# Nanobody design against a Morganella morganii acyltransferase

The surface this nanobody covers on the toxin-activating lysine-acyltransferase of Morganella morganii joins the target's N-terminal residues and a nearby loop to helices and loops near its C-terminus. It mixes hydrophobic side chains with glutamates and exposed backbone. All structures and binding outcomes here come from computation, and none has been measured.

Target sequence: MLKDIKNLRLIAPSLFPENSWSEAEVFGAMVWLWNKHSKYKLTAIDVASESLLAIIRSNNFALVVIDNKPIGYINWAYMNDNESNDYINNRMTYIEAVGKIEKSESKKTWVLSWFVPESTNYNKSVAKNNLLIKRIAKEVIFSEEIVYVIWHHHKKRNIVKKFKGLSVNKI

Starting nanobody: QVQLVESGGGLVQPGGSLRLSCAASRSLSRQKYVGWYRQAPGKERESVASHVVYSEPYYADSVKGRFTISRDNAKNTVYLQMNSLKPEDTAVYYCTTIPGVRSPFSWGQGTQVTVSS

In silico complex, binder last:
Amino acid sequence: MLKDIKNLRLIAPSLFPENSWSEAEVFGAMVWLWNKHSKYKLTAIDVASESLLAIIRSNNFALVVIDNKPIGYINWAYMNDNESNDYINNRMTYIEAVGKIEKSESKKTWVLSWFVPESTNYNKSVAKNNLLIKRIAKEVIFSEEIVYVIWHHHKKRNIVKKFKGLSVNKI
Amino acid sequence: QVQLVESGGGLVQPGGSLRLSCAASRSLSRQKYVGWYRQAPGKERESVASHVVYSEPYYADSVKGRFTISRDNAKNTVYLQMNSLKPEDTAVYYCTTIPGVRSPFSWGQGTQVTVSS
Repeated sequence: MLKDIKNLRLIAPSLFPENSWSEAEVFGAMVWLWNKHSKYKLTAIDVASESLLAIIRSNNFALVVIDNKPIGYINWAYMNDNESNDYINNRMTYIEAVGKIEKSESKKTWVLSWFVPESTNYNKSVAKNNLLIKRIAKEVIFSEEIVYVIWHHHKKRNIVKKFKGLSVNKI
Repeated sequence: QVQLVESGGGLVQPGGSLRLSCAASRSLSRQKYVGWYRQAPGKERESVASHVVYSEPYYADSVKGRFTISRDNAKNTVYLQMNSLKPEDTAVYYCTTIPGVRSPFSWGQGTQVTVSS
């Protein structure tokens, strides 16, 4: 399935460090995606800029582009049990969590944002685009680790799901 | 963890071709990213070509149209086909791989490519 997608471009500095991308290009793509979301499009530009630039400068994001158009992105952080507890219970801000970039054996991988808005150009179904992003996360970005996904519902932070990254490439 | 050994370097005249090989000790099918870097004397190591599975490959502007990265999982080998070689391509060439964003890069020891008349 992933092998059948023509013109797939993945911008993920932690995996693919020599991408010929710029901070401005990725920022523009993320703003484009936020503008497709009924609530995020209403965000003041200074607030959006602070959050999006923090994500970009963390290097811990994966932006999926097909036929030169953004489809969605994820970003993640590395947090121990105390840090993730603090984040889930609103004792740690989103931007502070994005800054948790240090890898170690005591830290688990937490996807902080899973952003796949409606009306992307590749699939007009959010469910199909979410499946694509999940496959990319599972088959490309993460390997042999349990990944925890944070869901934001009514300004609450909840663990929605966990999955294990694949170790062997599907060819 | 994976061990990488480059080969196929050597002396070649301008306009010539070489095919570099990078033998992985095992499990190339577990590597999500493969890349070729080079380092000329007195210069910083630079990316030449790379590929993340299912994505478009990357090529440095200086090698686009001349170099091609590929891999053969059955042989646990990554290749760099280098055509229309120029003196500026003279460098030690290194291959590198990682299985995912959490892992450190694995590096080979390098193979010398010299393009000279």

Numbering runs sequentially along each chain and follows no antibody scheme. At the start, the binder's CDR1 reaches from target E18 to N169, CDR2 covers target L15, F16 and V140, and CDR3 extends toward target W76, Y78 and E145. Each step makes two swaps in the template, meaning the best binder so far.

## Step 1: Y58G and P99V

Binder Y58 in CDR2 rests against target F16 and E18, while P99 in CDR3 only grazes target S143. The pair is predicted to weaken binding, so the template stays.

G58 has no steady contact, and V99 meets target E144. The binder shifts, and its S29 loses its hydrogen bonds to target N169. Removing the tyrosine ring may loosen the hold, though replacing a rigid proline could also reshape CDR3.

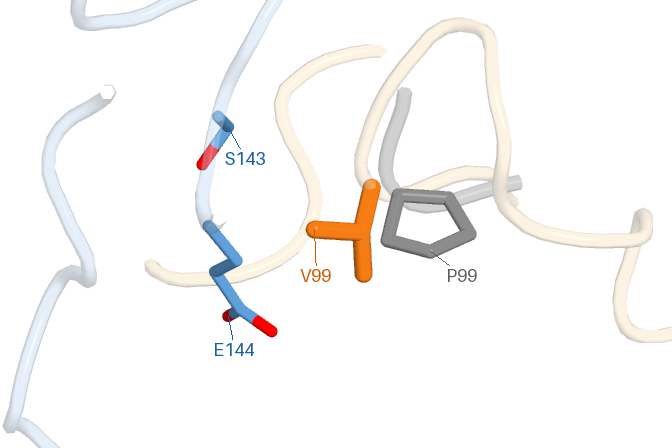
P99V beside target S143 and E144, with the old side chain gray, the new one orange and target residues blue. Dashes in these pictures mark polar contacts in a single prediction; the discussion ignores those that don't recur across predictions.

## Step 2: S55I and V101Y

Binder S55 in CDR2 brushes target L8, L10 and F16. V101 in CDR3 nestles among target S14, L15, W76, I141 and F142, with its backbone hydrogen-bonded to target K103 and I141. Computed binding drops sharply, and both swaps are discarded.

The variant cannot be placed reliably on the target. Tyrosine is plausibly too large for the valine's hydrophobic pocket, although I55 may contribute.

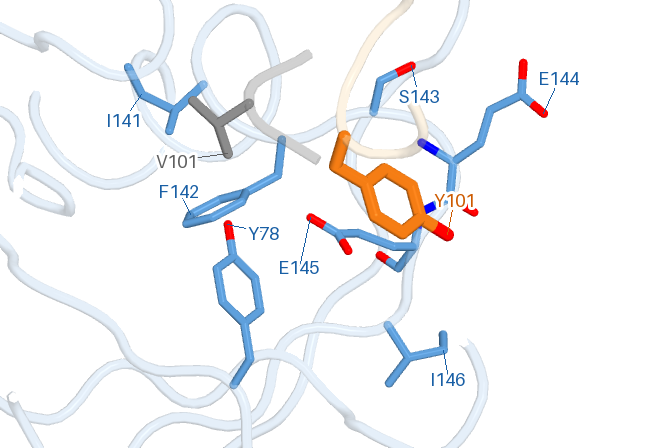
V101Y overlaid on the template's pose, with target Y78 and I141 through I146.

## Step 3: S29T and S55K

Binder S29 in CDR1 makes backbone hydrogen bonds with target N169, and S55 lies at the edge of the target's leucines. With these swaps, computed binding goes down, and neither is kept.

T29 bonds to the backbone of target V168 instead, and binder Q31 loses its bond to target N169. K55 merely skims target K3. The CDR1 rearrangement may be costly, or a charge may suit position 55 poorly.

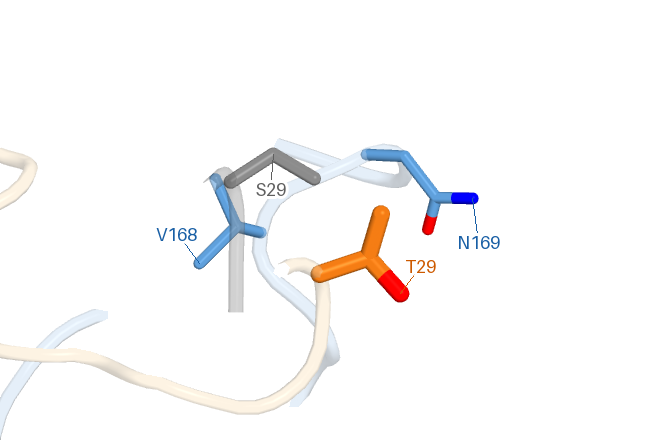
S29T with target V168 and N169.

## Step 4: Y54E and Y58I

Binder Y54 in CDR2 lies against target L2, K3, V140 and K170, hydrogen-bonding to the backbone of the last. Y58 covers target F16 and E18. The prediction is for much weaker binding, leaving the template unchanged.

No dependable pose emerges. Two broad rings go at once, and a carboxylate arrives in partly hydrophobic surroundings, so either swap could be responsible.

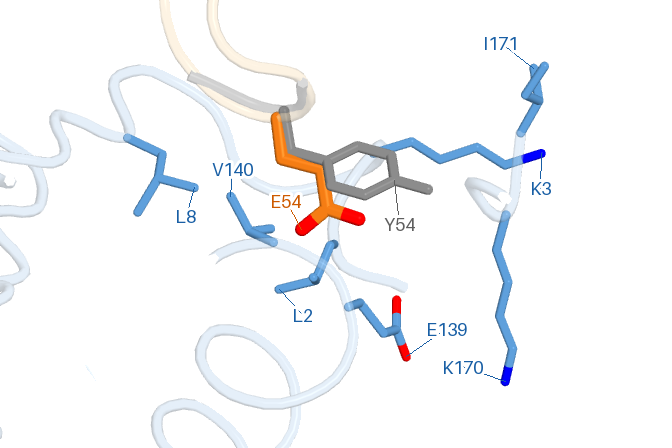
Y54E overlaid on the template's pose, with target residues including L2, K3, V140 and K170.

## Step 5: Y54L and F105Y

Binder Y54 bridges the target's two ends, and F105 in CDR3 leans on target P17. Computed binding is essentially unchanged, and the template stands.

L54 touches target I5, R135 and V140, and its backbone bonds to target D4 and I5. Y105 keeps target P17, adds F16 and hydrogen-bonds to the backbone of L15. Binder Y33, however, loses target L15, and Y58 loses target F16. Gains and losses may cancel, and position 54 appears to tolerate an aliphatic side chain.

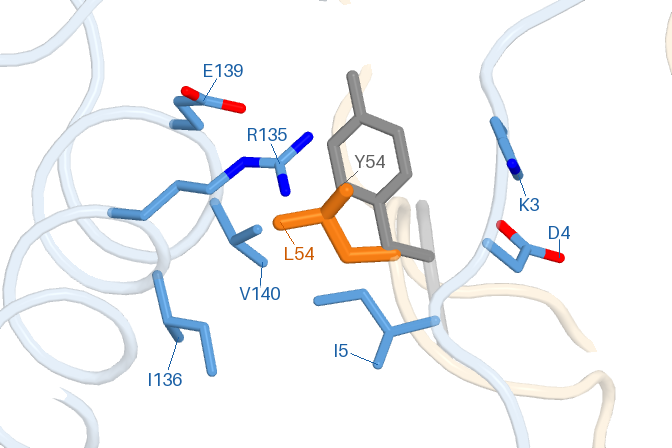
Y54L with target residues including D4, I5, R135 and V140.

## Step 6: V52R and V101L

Binder V52 in CDR2 sits against target L15 and F16, and V101 fills the pocket by target W76. Together the swaps are predicted to weaken binding severely, and they are dropped.

The complex has no trustworthy arrangement. Arginine brings bulk and charge to a nonpolar contact, while even leucine may overfill the pocket at 101. Their effects cannot be separated.

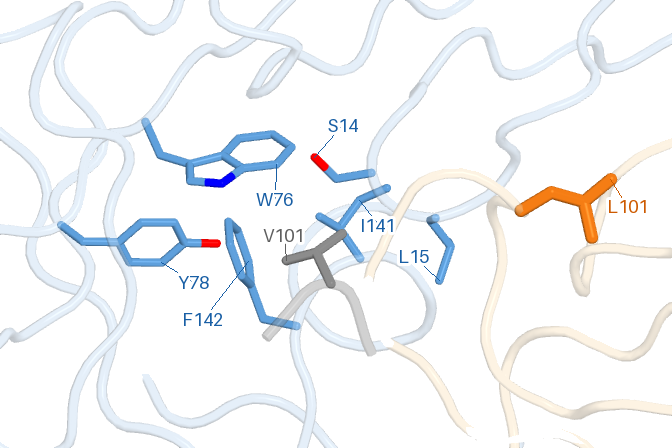
V101L overlaid on the template's pose, with target S14, L15, W76, Y78, I141 and F142.

## Step 7: K32Y and S50D

Binder K32 in CDR1 runs along target E139 and V140 and hydrogen-bonds to the backbone of target L166. S50 in CDR2 hydrogen-bonds to target E18. Computed binding falls steeply, so neither swap survives.

The binder's placement becomes uncertain. Aspartate would probably repel target E18, and tyrosine lacks the flexible reach and charged tip that let lysine engage backbone carbonyls.

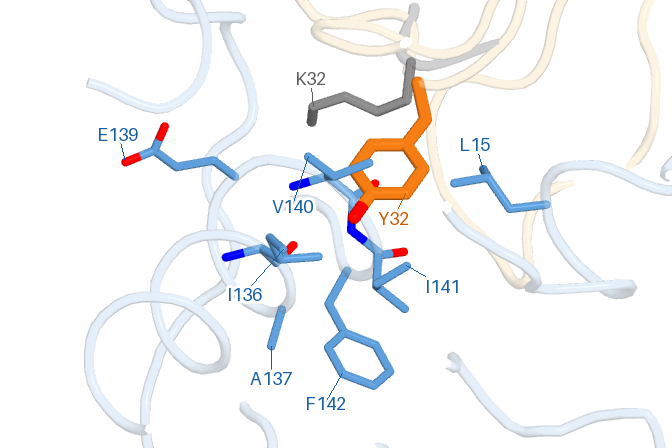
K32Y overlaid on the template's pose, with target residues including E139, V140 and F142.

## Step 8: Y33R and S55N

Binder Y33 in CDR1 spans target L15 through E18 and hydrogen-bonds to that glutamate. S55 has only marginal contact. The result is a large loss in predicted binding, and the template is retained.

R33 keeps only target F16, forming no salt bridge with the nearby glutamate, and N55 finds no lasting partner. The pose moves, separating binder S29 from target N169. The tyrosine's combination of ring and hydroxyl is probably hard to replace.

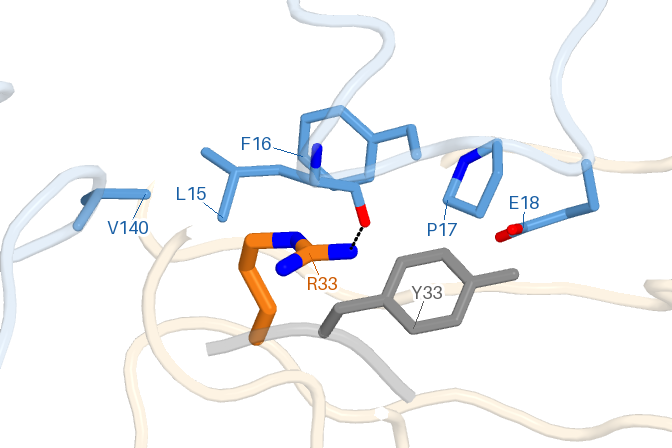
Y33R with target L15, F16, P17, E18 and V140.

## Step 9: H51R and G100Y

Binder H51 in CDR2 has no steady target contact, and G100 in CDR3 passes lightly by target L15, I141 and S143. Computed binding goes far down, and the pair is set aside.

No reliable complex is predicted, and the sparse original contacts do not explain why. Glycine may provide the clearance or backbone shape that seats its neighbor V101.

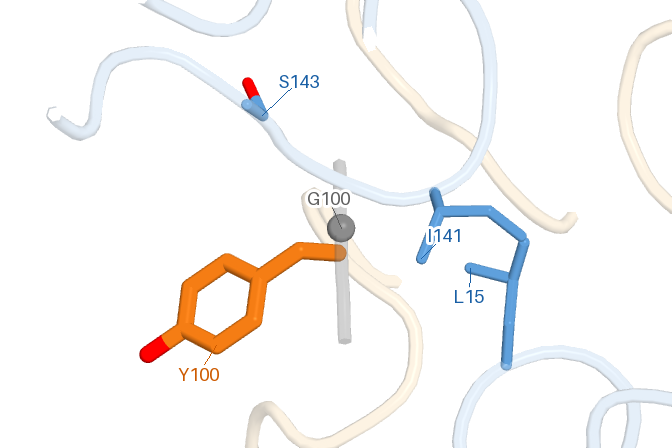
G100Y overlaid on the template's pose, with target L15, I141 and S143.

## Step 10: E56M and R102Y

Binder E56 in CDR2 skims target N7, L8 and F16. R102 in CDR3 lies against target Y78, forms a salt bridge with E145, and hydrogen-bonds to T109 and the backbones of S104 and K107. This combination is predicted to weaken binding greatly and is not adopted.

The variant settles into no convincing pose. Tyrosine cannot reproduce arginine's charge and spread of hydrogen-bond donors, making it the likelier cause.

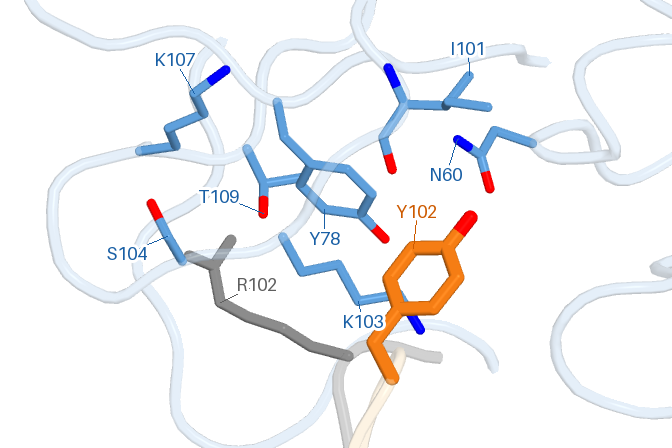
R102Y overlaid on the template's pose, with target residues including Y78, S104, K107 and T109.

## Step 11: R30P and E56D

Binder R30 in CDR1 forms a salt bridge with target E144, hydrogen-bonds to S167 and touches V168. E56 is peripheral. Predicted binding declines, and the template carries on.

Neither new residue holds a contact. The binder shifts, and its S29 and Q31 lose their bonds to target N169. Proline removes both a charge and a backbone NH, which could unsettle CDR1.

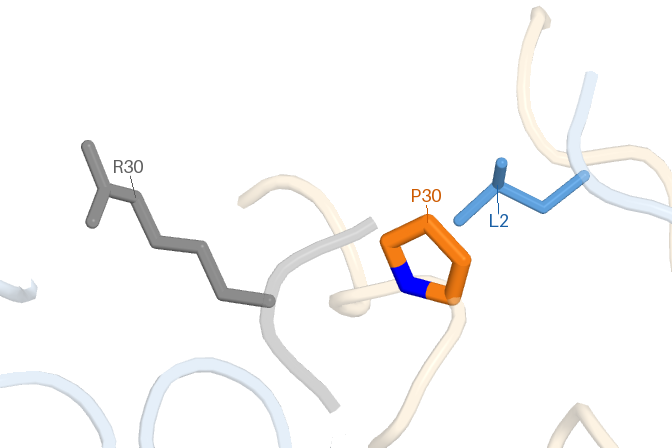
R30P with target L2, showing the old binder overlaid on the new pose.

## Step 12: Y33A and G100Y

Binder Y33 covers the target loop from L15 to E18, and G100 sits next to the pocket-filling V101. Computed binding is much lower, so both original residues remain.

The pose is unresolved. Alanine strips away the ring and hydroxyl, while tyrosine may crowd CDR3. Each position has now featured in two heavy losses, though never alone.

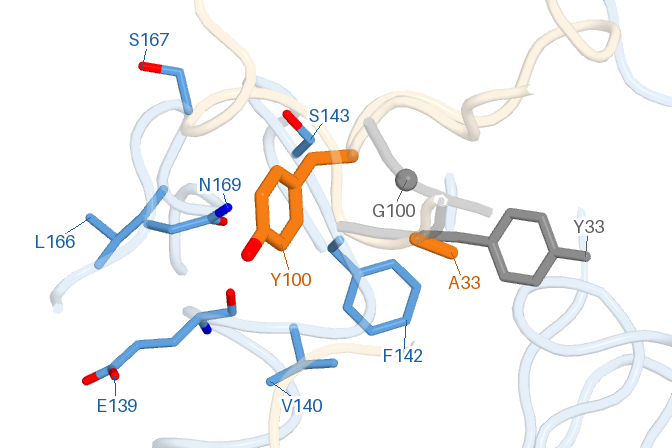
G100Y and Y33A overlaid on the template's pose, with target residues including V140, F142 and S143.

## Step 13: R30I and R102T

Binder R30 and R102 pair with target E144 and E145, respectively. Replacing them is predicted to weaken binding drastically, and the arginines stay.

There is no credible pose to inspect. Both replacements are short and uncharged, so losing the salt bridges is a reasonable explanation, consistent with steps 10 and 11.

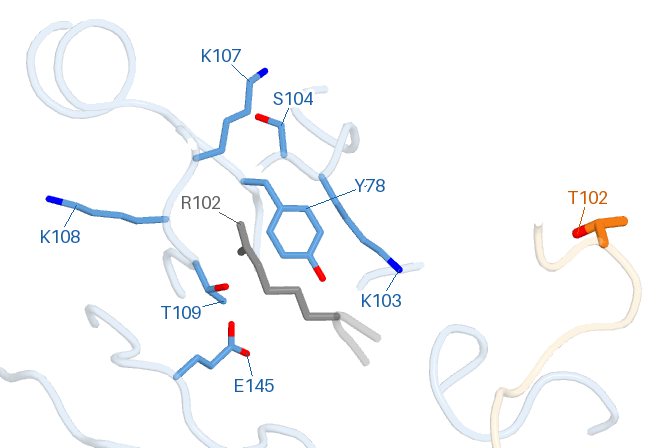
R102T overlaid on the template's pose, with target residues including Y78, T109 and E145.

## Step 14: Y54M and S55V

Binder Y54 contacts target L2, K3, V140 and K170, while S55 hardly engages target L8, L10 and F16. Computed binding goes up, and this variant becomes the template.

M54 lies against target L2, I5 and V140, with backbone bonds to D4 and I5. V55 contacts target L10, and binder H51 gains a hydrogen bond to target D4. Leucine at 54 made similar bonds without a net gain, which hints that valine's nonpolar contact matters. The similar isoleucine at 55 accompanied a large loss, but V101Y may have masked its effect.

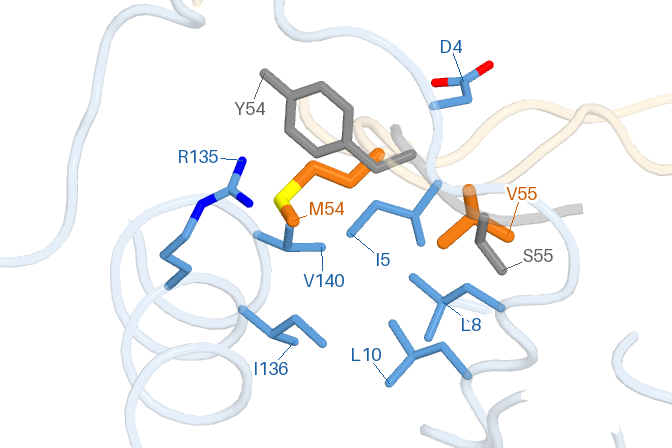
Y54M and S55V with target residues including D4, I5, L10 and V140.

## Step 15: M54Y and I98K

Binder M54 holds target L2, D4, I5 and V140, and I98 in CDR3 touches target L15. The swaps are predicted to strengthen binding, and both enter the template.

The restored Y54 meets target L2, K3 and I171. K98 preserves the contact with target L15 and adds a hydrogen bond to the backbone of S14, plausibly because lysine offers both a hydrocarbon stem and a polar tip. Binder K32 gains bonds to the backbones of target K138 and F142, while S29 switches from target N169 to V168. Neither swap can take sole credit.

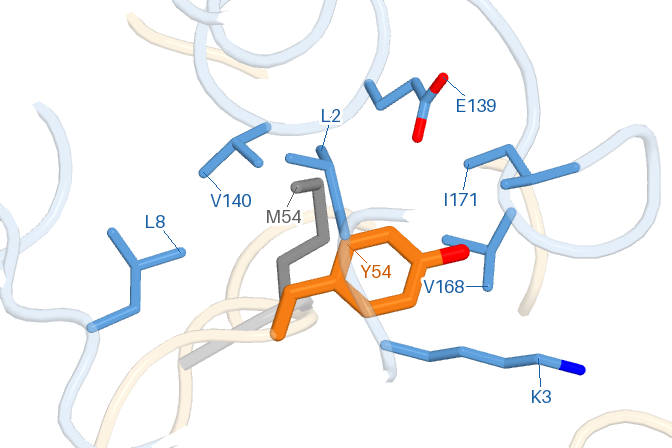
M54Y with target residues including L2, K3, V140 and I171.

## The resulting design

The best design overall is the variant from step 15: QVQLVESGGGLVQPGGSLRLSCAASRSLSRQKYVGWYRQAPGKERESVASHVVYVEPYYADSVKGRFTISRDNAKNTVYLQMNSLKPEDTAVYYCTTKPGVRSPFSWGQGTQVTVSS

It differs from the start only by S55V and I98K, yet its predicted binding is far stronger and its interface is confidently modelled. V55 now contacts target L8, R9, L10 and F16, and neighboring binder E56 hydrogen-bonds to the backbones of target N7 and L8.

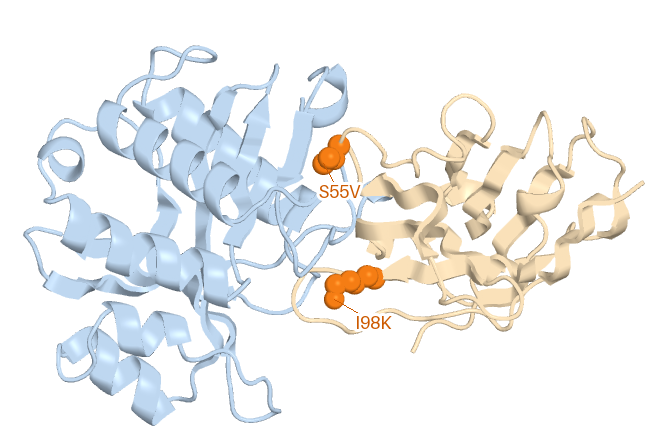
The whole final complex, with the target pale blue, the binder pale orange and side chains that differ from the start as orange spheres.

## What this target wants

The predictions favor a hydrophobic center with polar anchors around it, though paired swaps make each position's role an inference. Binder Y33, V52 and Y58 cover the target's L15 and F16 patch, and V101 fits the pocket by target W76, I141 and F142. Hydroxyls on binder Y33, Y37, S47 and S50 surround target E18. Arginines at binder 30 and 102 answer target E144 and E145, while lysines at 32 and 98 reach exposed target backbone.

Binder position 54 accepts tyrosine, leucine or methionine, and a small hydrophobic residue suits 55. The models argue against enlarging G100 or V101, placing acids at 50 or 54, putting a charge at 52, or giving up the rings at 33 and 58 or the arginines at 30 and 102.